Engineer: The target is the pEK499-p136 HEPN domain-containing protein from Oceanospirillales, possibly just one domain of it.

Target sequence: MDYENVVRDFAKRTRKNLEYIEQGKKEGNEVYEITHLINSCLGLLVLPHENYINSIPTTSLDKLKDQGWVVPQTINGTQPNDLKDLIRLLRNGVAHCNIAFTADSESKLDTLKIWNTQPRSGEKTWETELGFEELRSILFKFSDLILEHSEHDQTSDKL

The starting design is a 65-residue minibinder: SKMSKKAKKTYKKMVKAWEEYQDALGKAYDKAEEEGMKEAAKKSNKLAEEFFEKFMALWKEFLSN

Modelled complex:
Amino acid sequence: MDYENVVRDFAKRTRKNLEYIEQGKKEGNEVYEITHLINSCLGLLVLPHENYINSIPTTSLDKLKDQGWVVPQTINGTQPNDLKDLIRLLRNGVAHCNIAFTADSESKLDTLKIWNTQPRSGEKTWETELGFEELRSILFKFSDLILEHSEHDQTSDKL
Amino acid sequence: SKMSKKAKKTYKKMVKAWEEYQDALGKAYDKAEEEGMKEAAKKSNKLAEEFFEKFMALWKEFLSN
């Protein structure tokens, strides 16, 4: 399996299908937006092998904000140092099903919490709470990063 | 960080399930001009639920290896 082509394919397909899903929602149709977002996390964050995670840049959170990324607020535990840490924390939360939905005062789904734990104690080591549009924004930015790296790797031999 | 042979086989099934799901989503929405966006959304919701169940079962199998 050509790993770089698989990761590139994940990014392209996820982006295109999330755009389709948003179109359906905008037209007023019943769309399971939350399920689609979680599935997109599975494809973009969980399915890529650990070796891919190691190649993610260590861009600082301040620089990410300057580049237009949504940087999740840490509501529990230790804030990530950079993009690589952030992606690993999100991946680990989703992969272990450490996800909970919160509802507003009308029992309408509003946000989701994602967290990591210590393996033995179960104590939370990191937790964030995100609106669905914030998570969608992160996935689009991450997909852009994947596609930019693939093009760069094809045209440049930088050591 | 090396995967066992059994884990590699499960991982390939996960990749295939993901690719089939994304293909089916795309096809459902490509047909929206013919069948309408409401029907595409209905198909996509079913596909998403089926994929989540299938993927999570494979993921649990993957982690056990």

Where does it sit?

Analyst: Its two helices lie against a mostly helical surface of the target and reach the adjoining loops. All structures and outcomes here are model predictions, untested by experiment.

Engineer: What does N45W do in the binder's second helix?

Analyst: It scores far below the starting design, which remains the incumbent. Binder Asn45 hydrogen-bonds to the backbone of target Glu30 and Tyr32 and rests against Val31 and Tyr32. The mutant cannot be placed reliably, probably because tryptophan is too bulky and cannot reproduce those bonds.

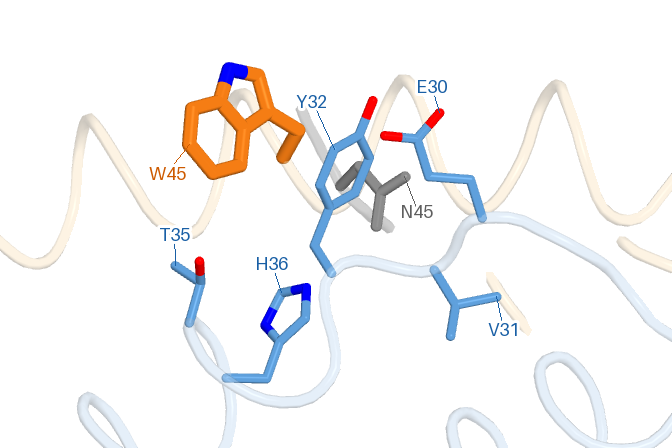
N45W beside target Glu30, Val31 and Tyr32, with the old side chain gray, the new one orange and target residues blue. Throughout, dashed lines are the polar contacts of just the one model drawn; the text follows the consensus of the predictions, so the two can differ.

Engineer: And G26S with F51R?

Analyst: A large predicted loss. Binder Gly26, in the first helix, grazes target Asn17 and Tyr20, while binder Phe51, in the second, lies against target Asn39. No dependable pose emerges for the mutant. Crowding by serine or burial of arginine's charge could be responsible.

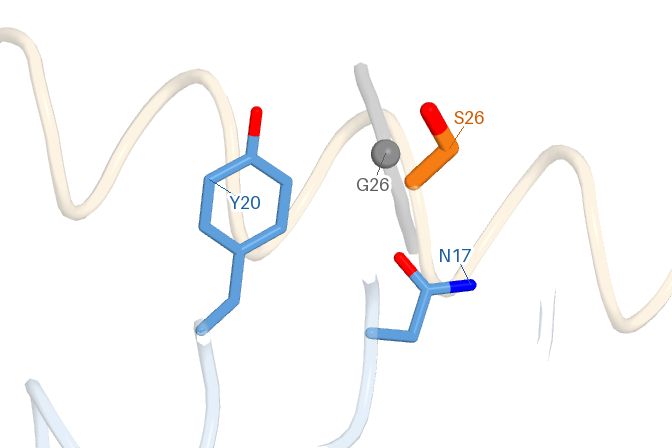
G26S, overlaid on the earlier design's pose, near target Asn17 and Tyr20.

Engineer: What about A41M, in the second helix?

Analyst: It scores above the incumbent and replaces it. Alanine hardly reaches the target loop from Asn29 to Val31, whereas methionine packs against Gly24, Asn29 and Val31. Filling that space apparently outweighs losing hydrogen bonds from the binder's Gln22 backbone to target Asn17 and from binder Asp30 to target Tyr20.

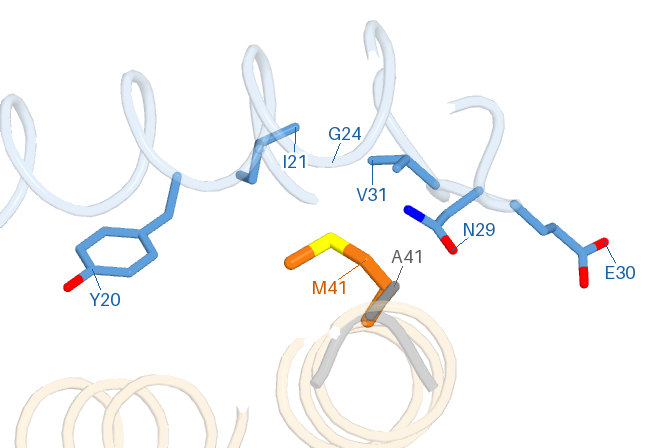
A41M among target Gly24, Asn29 and Val31.

Engineer: With Met41 in place, how does F55Y fare?

Analyst: Far below the incumbent. Phe55, in the binder's second helix, touches target Leu42, Val46 and Leu47; tyrosine keeps only Leu42, and binder Met56 loses its own contact with that leucine. The added hydroxyl probably suits this nonpolar patch poorly.

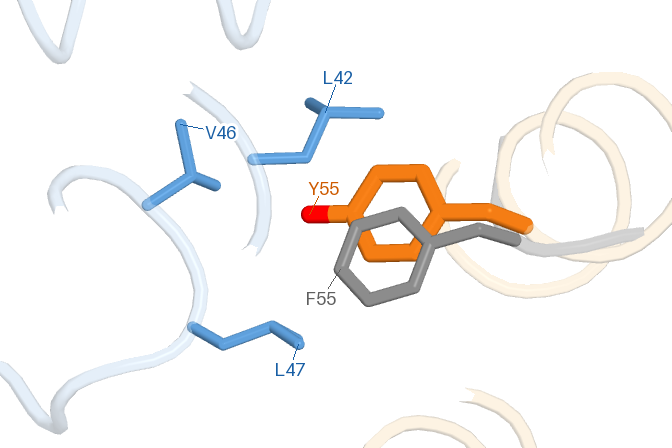
F55Y beside target Leu42, Val46 and Leu47.

Engineer: K38Y and A48S together, on that same helix?

Analyst: The predicted loss is large, and the contacts don't explain it. Binder residue 38 keeps its backbone hydrogen bond to target Asn29. Binder Ser48 retains alanine's contacts with target His36 and Asn39 and adds Thr35.

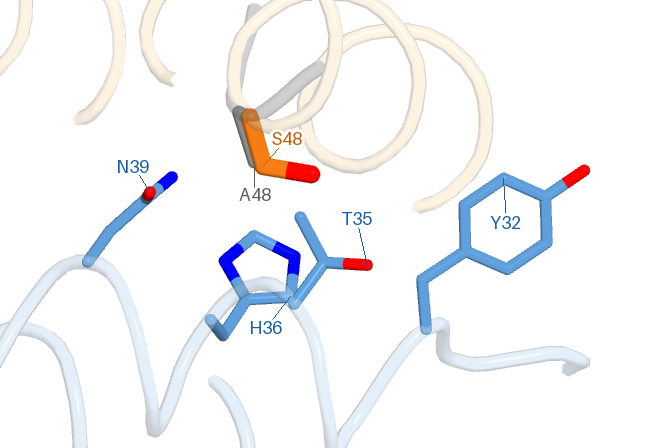
A48S near target Thr35, His36 and Asn39.

Engineer: What happens with Y11N and D23I, in the first helix?

Analyst: This mutant scores far below the incumbent. Binder Tyr11 leans on target Leu47, which asparagine scarcely reaches, and binder Met14 loses that leucine too. Isoleucine also removes binder Asp23's salt bridge to target Arg13. Either mutation, or both, could account for the drop.

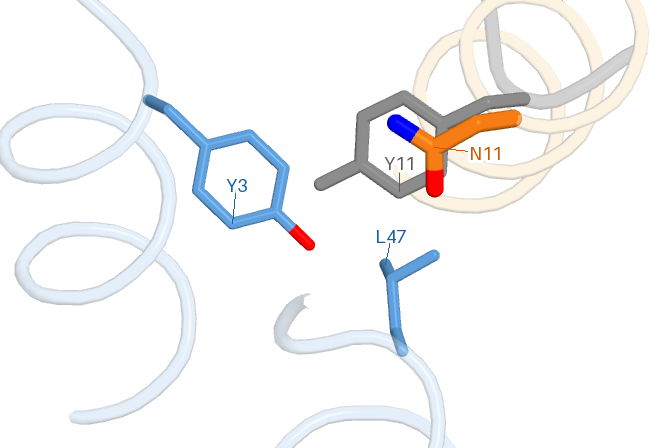
Y11N with target Tyr3 and Leu47.

Engineer: And F52I, in the second helix?

Analyst: A predicted loss. Phenylalanine spans target Ile38 and Leu42, but isoleucine reaches only Ile38. Being hydrophobic seems insufficient here without the ring's reach.

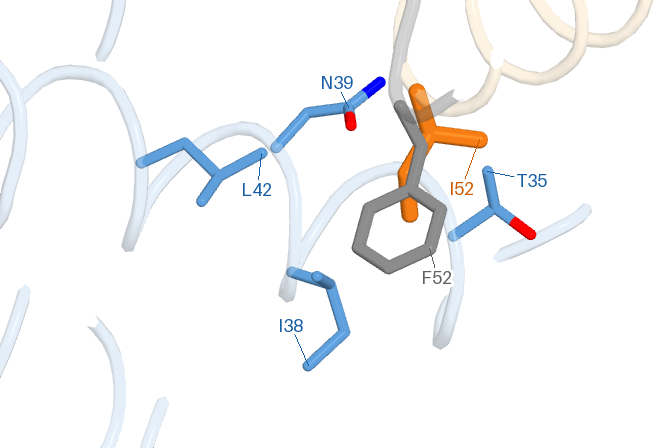
F52I beside target Ile38 and Leu42.

Engineer: How about V15Q, in the first helix?

Analyst: It scores below the incumbent. Valine sits against target Leu47, while glutamine only brushes Leu47 and Val6. Binder Phe55 also slips off target Val46. A polar amide is probably a poor match for this greasy surface.

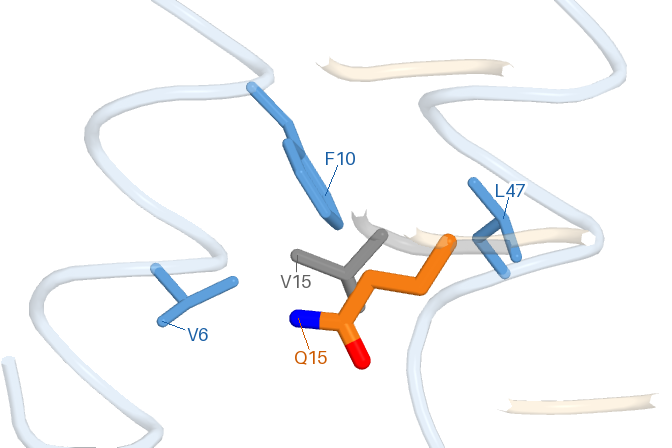
V15Q near target Val6, Phe10 and Leu47.

Engineer: What do L25K and F55R do together?

Analyst: They bring a large predicted loss. In the incumbent, first-helix Leu25 meets target Asn17, and binder Phe55 covers target Leu42, Val46 and Leu47. The mutant's placement is uncertain. A charge on that nonpolar patch is a plausible cause, in keeping with F55Y, though lysine may contribute.

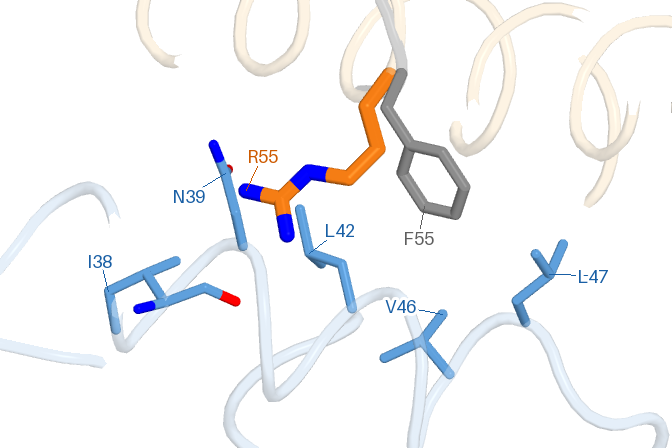
F55R, overlaid on the earlier design's pose, near target Leu42, Val46 and Leu47.

Engineer: M14H with M37I?

Analyst: The pair scores far below the incumbent. Binder Met14, in the first helix, contacts target Leu47, while histidine finds no lasting partner. Binder Met37, in the second, lies along target Gln23, Gly24 and Glu27, while isoleucine just skims Glu27. Both positions lose packing, so neither can be singled out.

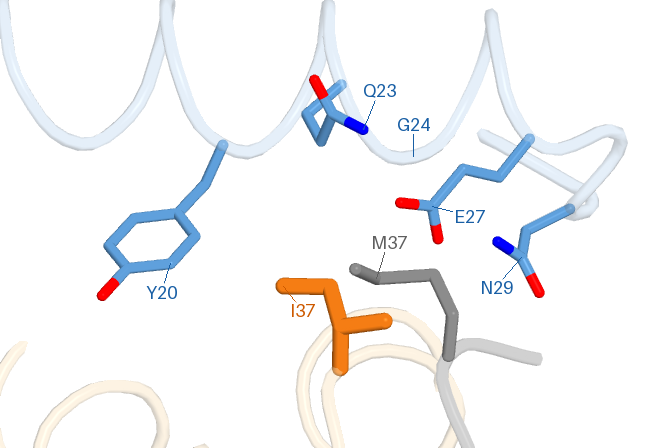
M37I beside target Gln23, Gly24 and Glu27.

Engineer: And W18Y with Y29R, both in the first helix?

Analyst: A predicted gain, making this the incumbent. Binder Tyr18 keeps tryptophan's packing against target Phe10, Gly43 and Leu47, gives up Asn39 and adds a hydrogen bond to Thr14. Binder Arg29 keeps the contact with target Tyr20, hydrogen-bonds to Asn17 and lies against Lys16 despite their like charges.

Elsewhere, binder Val15 gains target Phe10, binder Ala40 gains target Tyr20, and binder Gln22 regains its backbone bond to target Asn17, although binder Phe55 loses target Val46. The new bonds and packing may both help, but the credit belongs to the pair.

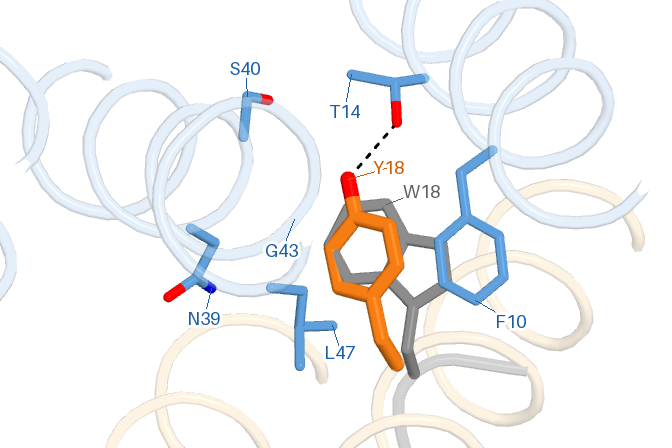
W18Y among target Phe10, Thr14, Gly43 and Leu47.

Engineer: On that background, what does V15I do?

Analyst: It scores about level, so valine stays. Isoleucine keeps target Phe10 and Leu47 and adds Val6 without evident benefit. Taken with V15Q, this suggests that nonpolar character matters more than extra size.

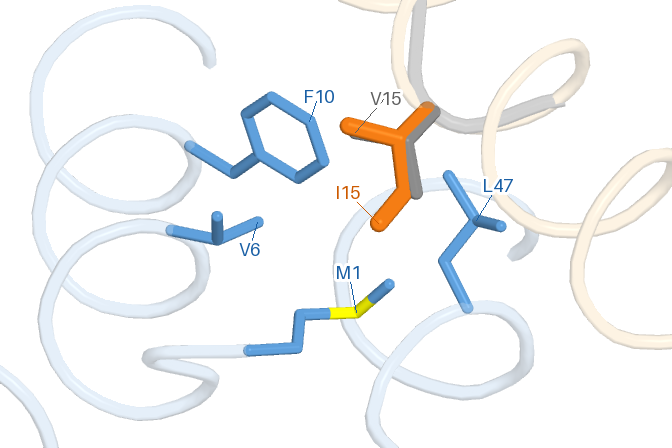
V15I near target Val6, Phe10 and Leu47.

Engineer: And M14L?

Analyst: No appreciable predicted change, and methionine is retained. Both side chains rest on target Leu47, so leucine appears to do the same hydrophobic job.

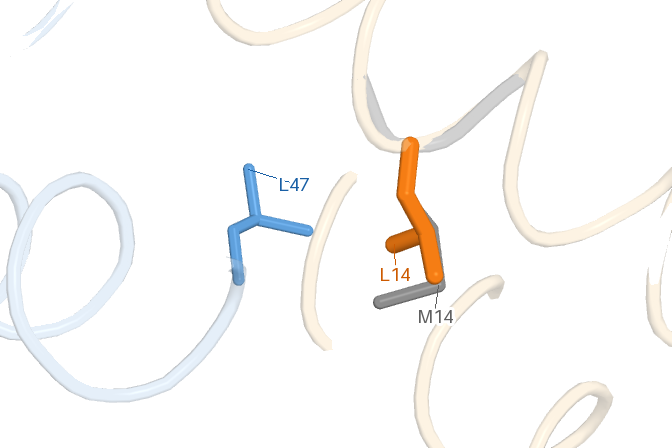
M14L beside target Leu47.

Engineer: What about E49D, in the second helix?

Analyst: It roughly ties the incumbent and is not kept. The shorter acid still lies against target Tyr32, so glutamate's extra length seems unnecessary.

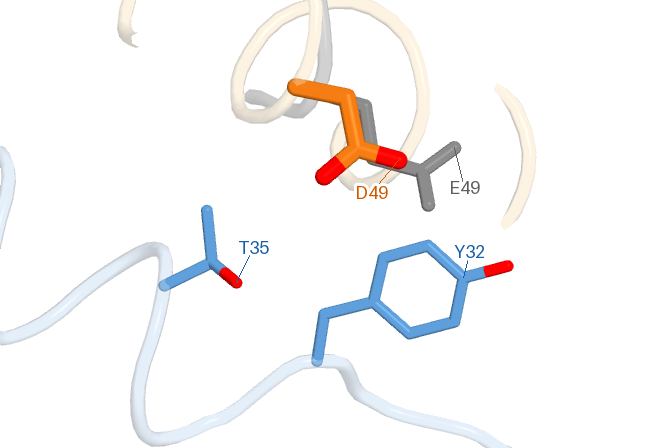
E49D with target Tyr32 and Thr35.

Engineer: How does R29I fare?

Analyst: About the same, so arginine remains. Isoleucine packs against target Asn17 and Tyr20, giving up the hydrogen bond to Asn17 but avoiding the like charge of Lys16. Nearby, binder Leu25 gains target Ile21 while binder Ala40 loses target Tyr20. Such trades may cancel, and arginine itself appears dispensable.

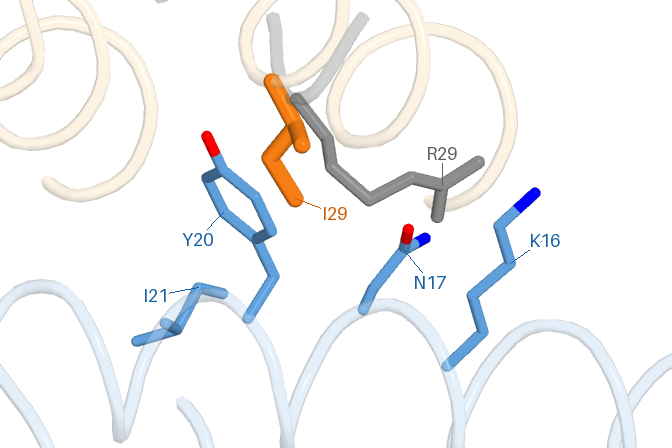
R29I near target Lys16, Asn17 and Tyr20.

Engineer: And Y21Q, in the first helix?

Analyst: Neither a predicted gain nor a loss, and the incumbent stands. Tyrosine packs against and hydrogen-bonds to target Asn39, which glutamine hardly touches, while binder Ala48 picks up target Thr35. The lost bond apparently contributes little or is compensated.

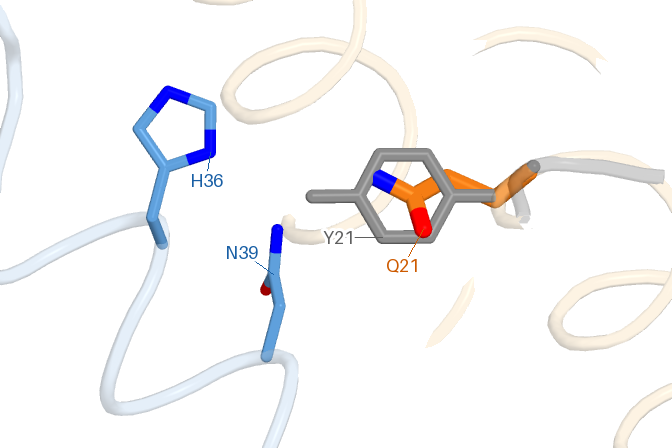
Y21Q beside target His36 and Asn39.

Engineer: Which design is best overall?

Analyst: The one carrying W18Y, Y29R and A41M. It scores far above the start, with a confidently predicted interface.

Its sequence: SKMSKKAKKTYKKMVKAYEEYQDALGKARDKAEEEGMKEAMKKSNKLAEEFFEKFMALWKEFLSN

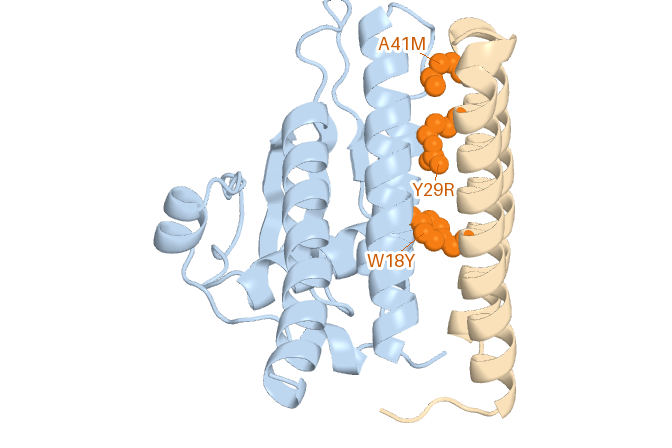
The final complex, with the target pale blue, the binder pale orange and side chains that differ from the start as orange spheres.

Engineer: So what does this target want from a binder?

Analyst: The predictions favor hydrophobic cover over target Phe10, Ile38, Leu42, Val46 and Leu47. The binder supplies it through Tyr11, methionine or leucine at 14, valine or isoleucine at 15, an aromatic ring at 18, and phenylalanines at 52 and 55. Its Met56 and Trp59 also lie there, though no mutant probes them.

Toward target Gly24 and the following loop, they favor methionine's reach at binder position 41, probably also at 37, and a compact hydrogen-bonding residue such as Asn45. Binder Tyr18, bonded to target Thr14, is favored alongside either arginine or isoleucine at 29. Binder positions 21 and 49 tolerate glutamine and aspartate, respectively.

The predictions argue against adding polar groups at binder positions 15 and 55, shortening 52 or putting a bulky ring at 45.